Designing a minibinder against bacterial ribonuclease H

The binder covers a patch of helices and loops on ribonuclease H, where aromatic side chains lie among polar and charged ones. Nothing here is measured: the complexes are computed models, and the outcomes are predictions drawn from them.

Target: MWTDGACRGNPGPGGWGYISRSASGDESSQYDAEQQTTNNRMELMAVIEALRSLPGSSQVQLFSDSQYVIKGMKEWIVGWQRRGWRKSDGKPVVNDDLWKQLIEIAALHEIQWEWVRGHSGHEENERCDGLANRAIDEASWAP

Starting binder, the first incumbent (the best design so far): MSREEKIERIFQLIKEMKTAYSSAKDYVENNSDEEQQKEFVGNSSDVIKDAAEEILELLEELQ

This is the structural model for those sequences.
């Protein structure tokens, strides 16, 4: 699976997209937009919706260019769950609503998280960037 | 937890602290958005703080 989010302004109009390819080579994709969001929220949304699209418990190799998503899943989640979704200063974890959704859906699958450098010529990541931007351009609230 | 398991856990925590520091430094160098930098650094700092606290607890148990 390949995912990407985009945002025009931070905050501002944003979009997300994913491409899913099965072992047999069948592809599906989806994208959508939000009028007022952030880049990190769109990166999270792309992954959440990609995993929700999967039937049952699946083995997934997931590619993202978001260090925020990858480091959150690999490094930050344990501490956040231990503290009841609060930072060390007592404030709520940023985007805790989406992080909780991601953990819940991710628990259904066996996921291999793969970070890829953005804008490095990966065809599927470039297609996802195109989907995220297309979502924004096509949105009913777009000018 | 055995004495040996506690020692192994301390080494793992130190490795996690080094990784959190390196990740935050790399993120700041490759991202110019001040709010995203603050969030990423804050999250990494919390990982380091939590690891240090657990290391101290383990060391007290090993005395």
């Amino acid at each position: 699976m390949w995912t990407d989010g985009a945002c025009r302004g931070n905050p501002g109009p944003g979009g997300w997209g994913y491409i899913s390819r099965s072992a047999s080579g069948d592809e599906s994709s989806q994208y959508d937009a939000e009028q007022q969001t952030t880049n990190n929220r769109m990166e999270l949304m792309a992954v959440i919706e990609a995993l929700r699209s999967l039937p049952g418990s699946s083995q997934v190799q997931l590619f993202s260019d978001s260090q925020y998503v990858i480091k959150g899943m690999k490094e930050w989640i344990v501490g956040w769950q231990r503290r009841g979704w609060r930072k060390s200063d007592g404030k709520p974890v940023v985007n805790d609503d989406l992080w909780k959704q991601l953990i819940e859906i991710a628990a259904l699958h066996e996921i291999q998280w793969e970070w890829v450098r953005g804008h490095s010529g990966h065809e599927e990541n470039e297609r996802c960037d195109g989907l995220a931007n297309r979502a924004i351009d096509e949105a009913s609230w777009a000018p | 937890m055995s004495r040996e398991e506690k020692i192994e856990r301390i080494f793992q925590l130190i490795k996690e602290m080094k990784t959190a520091y390196s990740s935050a430094k790399d993120y700041v160098e490759n991202n110019s958005d001040e709010e995203q930098q603050k969030e990423f650094v804050g999250n990494s700092s919390d990982v380091i703080k939590d690891a240090a606290e657990e290391i101290l607890e383990l060391l007290e148990e090993l005395q």

Trial 1. Problem: What does K49Q do in the binder's second helix? Solution: Predicted binding is about the same. Lysine and glutamine both just graze target Ser88, so the charge seems to matter little. The incumbent stays.

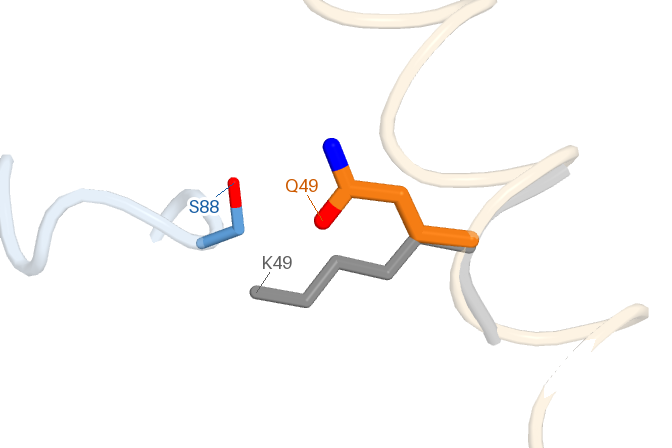
K49Q near target Ser88, with the old side chain gray, the new one orange and target residues blue. In every panel, a dashed line is a polar contact in that particular model; only those that persist from model to model count as bonds in the text.

Trial 2. Problem: How does N43V fare in the same helix? Solution: It is predicted to impair binding and is dropped. Binder Asn43 rests against target Trp76 and Trp80, but valine yields no reliable pose. A flat amide may fit these rings better than a branched side chain.

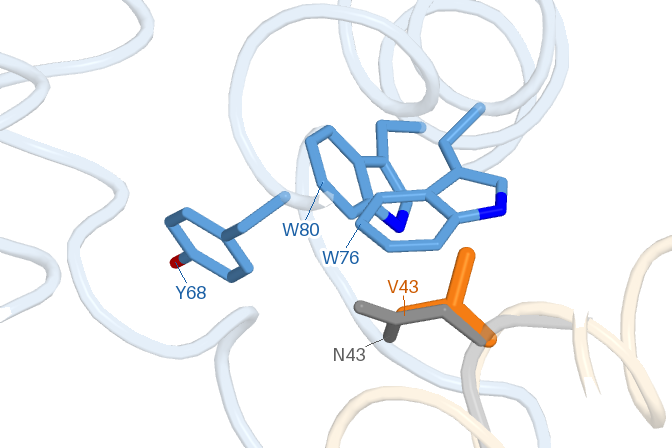
N43V overlaid on the incumbent's pose, with target Tyr68, Trp76 and Trp80.

Trial 3. Problem: What follows from D26E, in the first helix? Solution: Predicted binding holds level, so the incumbent remains. Binder Asp26 hydrogen-bonds to target Gln67, while the longer glutamate forms a salt bridge with target Arg117, apparently an even trade.

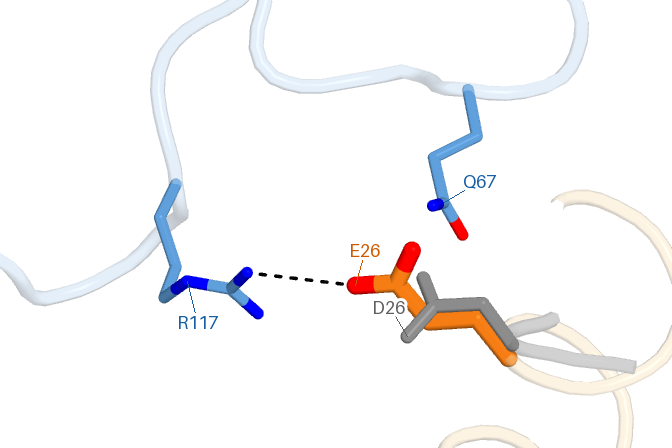
D26E with target Gln67 and Arg117.

Trial 4. Problem: And D26S? Solution: Binding is predicted to stay much the same, and the edit is not kept. Serine makes no lasting contact, and binder Asp46 loses its salt bridge with target Arg83. Both that bridge and the hydrogen bond to target Gln67 appear dispensable.

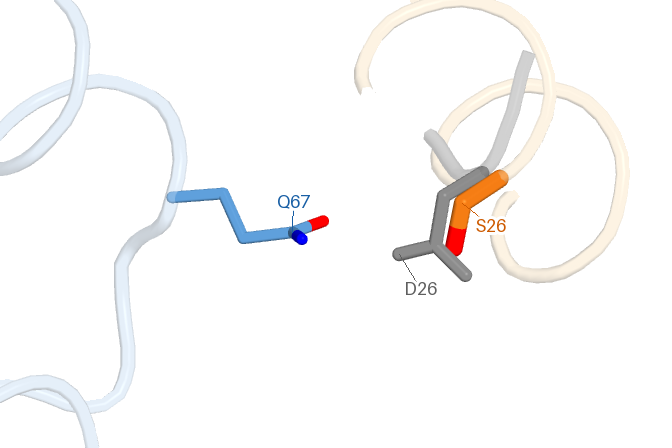
D26S with target Gln67.

Trial 5. Problem: What happens with E39F/N43K, in the second helix? Solution: The pair is predicted to impair binding severely and is discarded. Binder Glu39 hydrogen-bonds to target Tyr68 and lies against it and Val94, while binder Asn43 meets the tryptophans. The variant has no dependable pose, and either edit could be responsible.

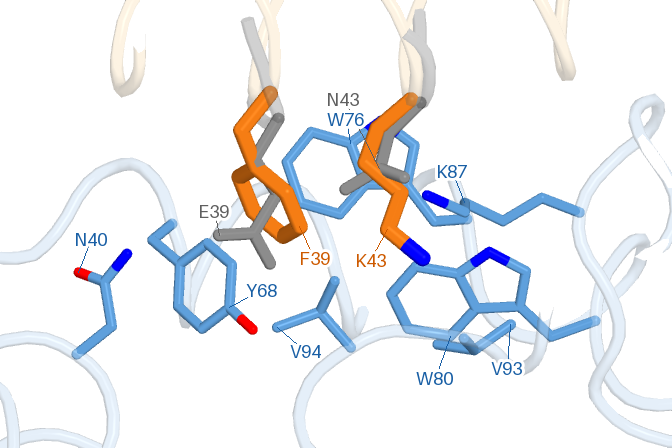
E39F/N43K overlaid on the incumbent's pose, with target Tyr68, Trp76, Trp80 and Val94.

Trial 6. Problem: What about E39V alone? Solution: No real change in binding is predicted, and the incumbent stands. Valine gives up target Tyr68 but still touches target Val94, while binder Asp33 settles against target Asn10. An acid is apparently optional here.

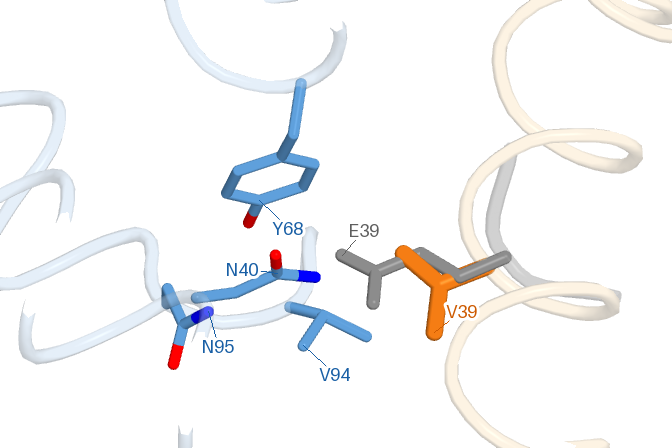
E39V with target Tyr68 and Val94.

Trial 7. Problem: How does T19R/D33H/V47I, spanning both helices and their connecting loop, compare? Solution: Predicted binding barely moves, and none is kept. Binder Arg19, like threonine, only brushes target Glu75. Binder His33 rests on target Asn10 and hydrogen-bonds to its backbone, replacing aspartate's bond to that residue. Binder Ile47 meets target Trp76 as valine does.

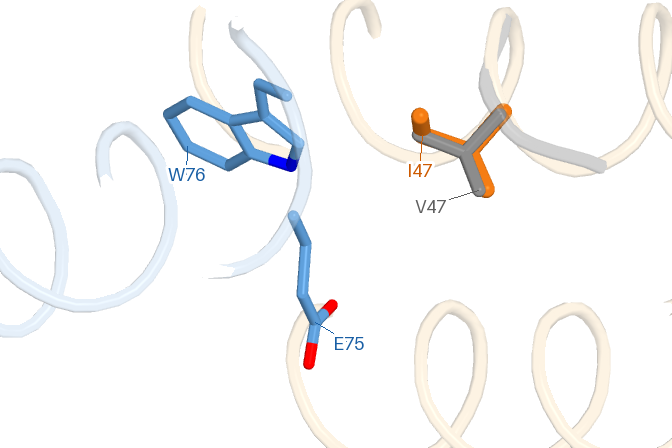
V47I with target Glu75 and Trp76.

Trial 8. Problem: What does F40L do in the second helix? Solution: The models predict impaired binding, so phenylalanine stays. Binder Phe40 nestles against target Gln67, Lys71 and Trp76, whereas leucine leaves the pose uncertain. The site probably needs the ring's broad face as well as its hydrophobicity.

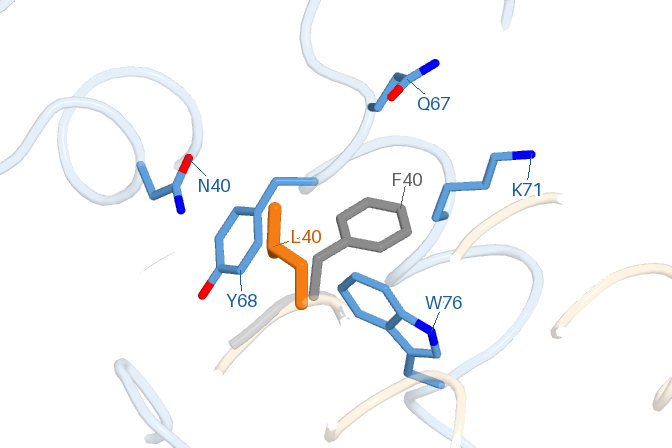
F40L with target Gln67, Lys71 and Trp76.

Trial 9. Problem: What comes of V47A? Solution: Predicted binding is essentially unchanged, as is the incumbent. Alanine hardly reaches target Trp76, and binder Asp46 again loses its bridge to target Arg83. Valine's contact with the ring seems to contribute little.

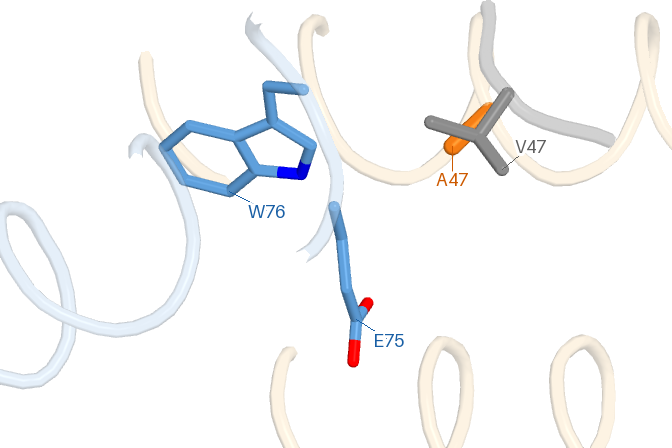
V47A with target Glu75 and Trp76.

Trial 10. Problem: How does E39R fare? Solution: It is predicted to impair binding sharply and is rejected. No credible pose replaces glutamate's contacts with target Tyr68 and Val94. Since valine is tolerated, arginine's length or positive charge, near target Lys87, is a likelier cause than loss of the acid.

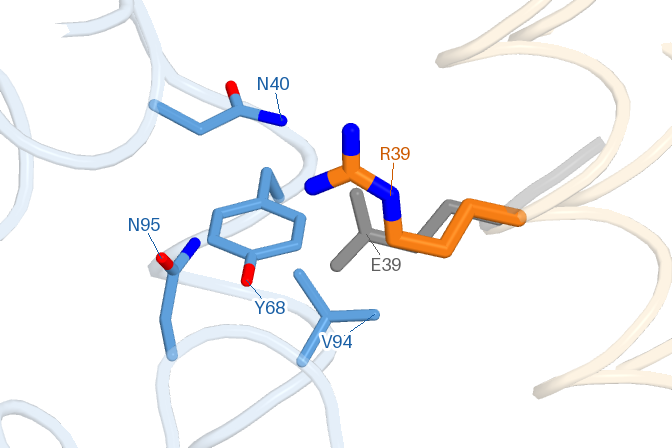
E39R overlaid on the incumbent's pose, with target Tyr68 and Val94.

Trial 11. Problem: What follows from S23D/Q36E, one edit in each helix? Solution: The pair is predicted to improve binding and gives a new incumbent. Binder Asp23 turns serine's hydrogen bond with target Lys71 into a salt bridge, despite lying near negatively charged target Glu75. Binder Glu36 hydrogen-bonds to target Asn10 and rests on target Asn40, both of which glutamine merely skims. Either gain may offset the lost links from binder Asp26 to target Gln67 and binder Asp46 to target Arg83.

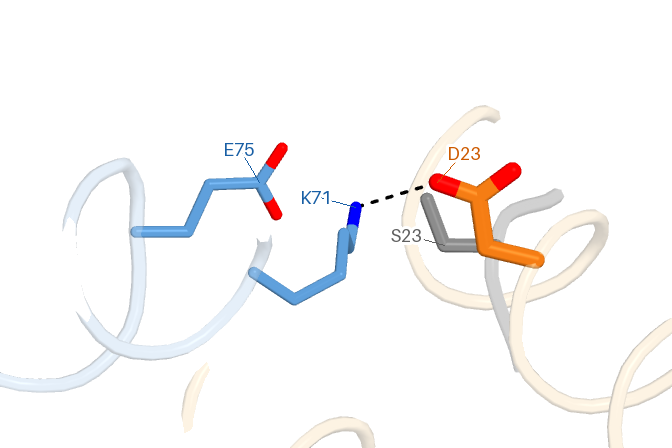
S23D with target Lys71 and Glu75.

Trial 12. Problem: What does E39K/D50A do in the second helix? Solution: Predicted binding is greatly impaired, and both are dropped. Binder Glu39's contacts and binder Asp50's salt bridges with target Arg82 and Arg83 give way to an unreliable pose. Lysine may act like arginine at position 39, but the edits' effects cannot be separated.

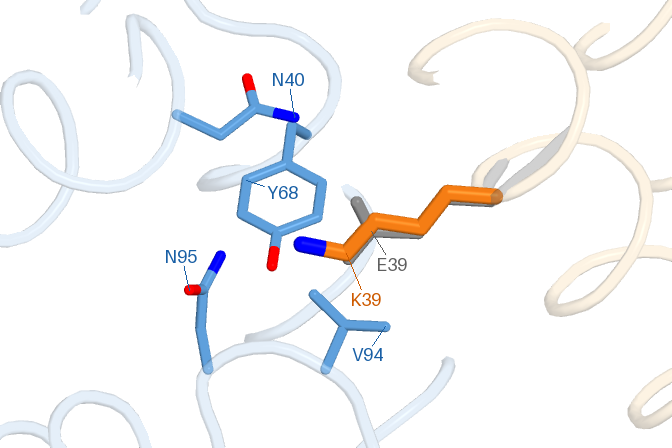
E39K overlaid on the incumbent's pose, with target Tyr68 and Val94.

Trial 13. Problem: What about V47F? Solution: Binding is predicted to improve, and phenylalanine joins the incumbent. Valine by now only skims target Glu75 and Trp76, while the ring lies against Glu75, perhaps covering surface that alanine, valine and isoleucine cannot. Binder Asp23 is no longer close to that acid, though binder Tyr27 loses contact with target Gln67.

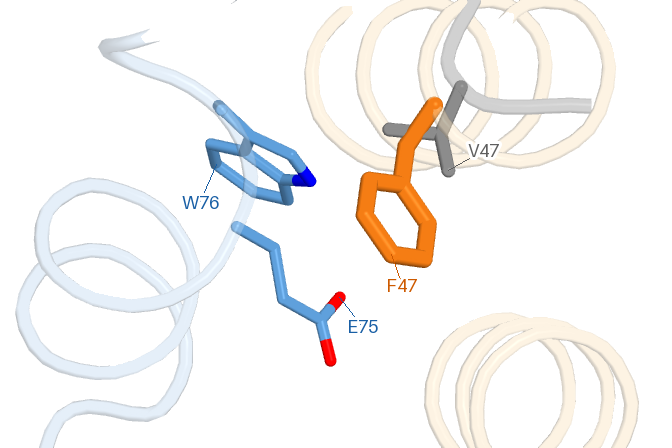
V47F with target Glu75 and Trp76.

Trial 14. Problem: How does D23Q/D46Q compare? Solution: It is predicted to impair binding, so both aspartates remain. Binder Gln23 still touches target Lys71, but with a hydrogen bond in place of the salt bridge. Binder Gln46 leans on target Arg83, abandoning aspartate's hydrogen bonds to the side chain and backbone of target Ser88. Either loss could matter.

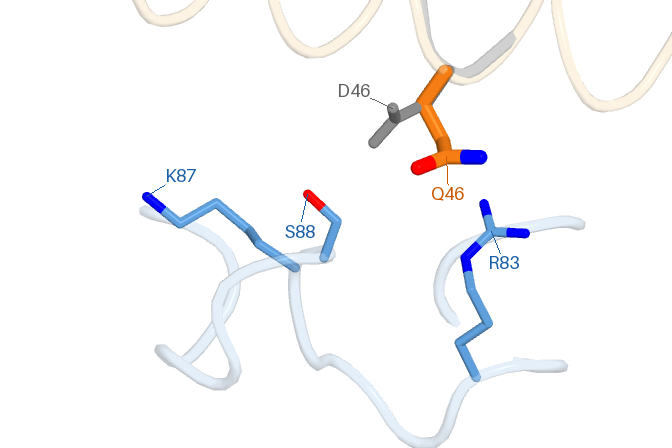
D46Q with target Arg83, Lys87 and Ser88.

Trial 15. Problem: What happens with A20V/F40D, one edit in each helix? Solution: A large impairment of binding is predicted, and neither is kept. Binder Val20 presses on target Glu75, which alanine barely reaches. Binder Asp40 keeps contact with target Trp76 and forms a salt bridge with Lys71, but loses the ring's contacts with Gln67 and Tyr68. Binder Asp23 loses target Lys71 and nears target Glu75, which binder Phe47 leaves. F40L makes the missing ring a suspect, though valine may contribute.

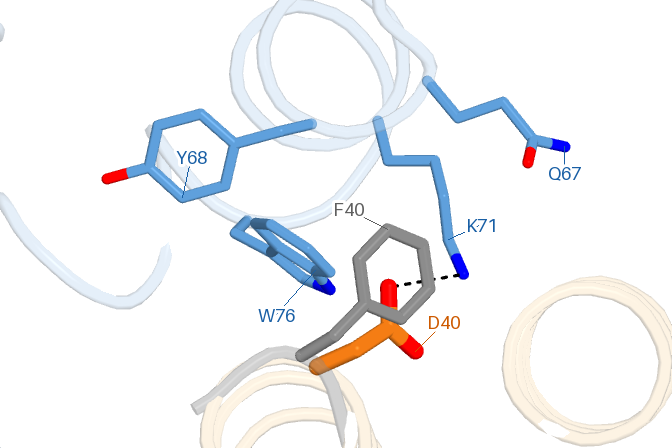
F40D with target Gln67, Tyr68, Lys71 and Trp76.

Trial 16. Problem: What comes of E39D/G42S/A51N, along the second helix? Solution: The trio is predicted to improve binding and is carried forward. Binder Asp39 retains target Val94 and adds a salt bridge with target Lys87, to which binder Ser42 also hydrogen-bonds. Neither Gly42 nor either residue at binder position 51 makes steady contact. Elsewhere, binder Asp26 pairs with target Arg117, binder Tyr27 and Glu36 gain hydrogen bonds to target Asn40, and binder Asp33 loses its bond to target Asn10. Engaging Lys87 plausibly helps, but no edit is isolated.

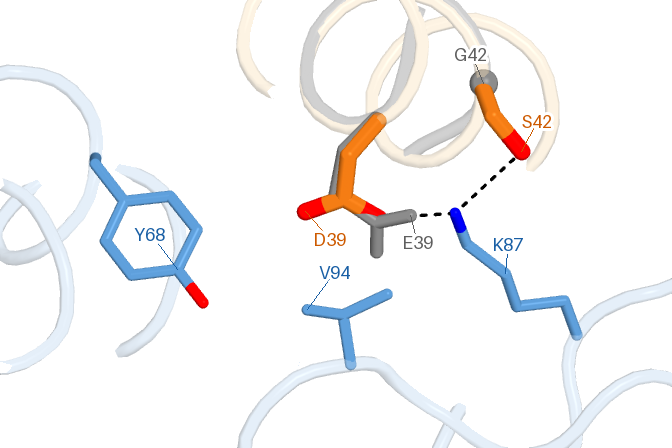
E39D/G42S with target Tyr68, Lys87 and Val94.

The best design carries S23D/Q36E/E39D/G42S/V47F/A51N and is predicted to bind far better than the start.

Final binder: MSREEKIERIFQLIKEMKTAYSDAKDYVENNSDEEEQKDFVSNSSDFIKDNAEEILELLEELQ

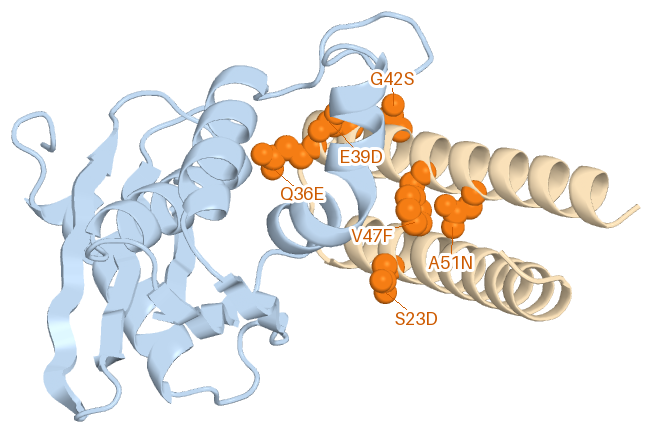
The final complex, with the target pale blue, the binder pale orange and changed side chains as orange spheres.

What does this target want? The predictions favor a binder with Phe40 against target Gln67, Tyr68, Lys71 and Trp76, Asn43 against target Trp76 and Trp80, and a large ring at position 47 over target Glu75.

Around this core they favor acidic and polar side chains, although the evidence comes from combined edits. Binder Asp23, Asp39 and Asp50 pair with target Lys71, Lys87 and Arg83, respectively. Binder Glu36 hydrogen-bonds to target Asn10 and Asn40, binder Ser42 to target Lys87, and binder Asp46 to target Ser88. Binder positions 26 and 49 tolerate the substitutions tried. The predictions argue against replacing binder Phe40 or Asn43, and against long, positively charged side chains at binder position 39.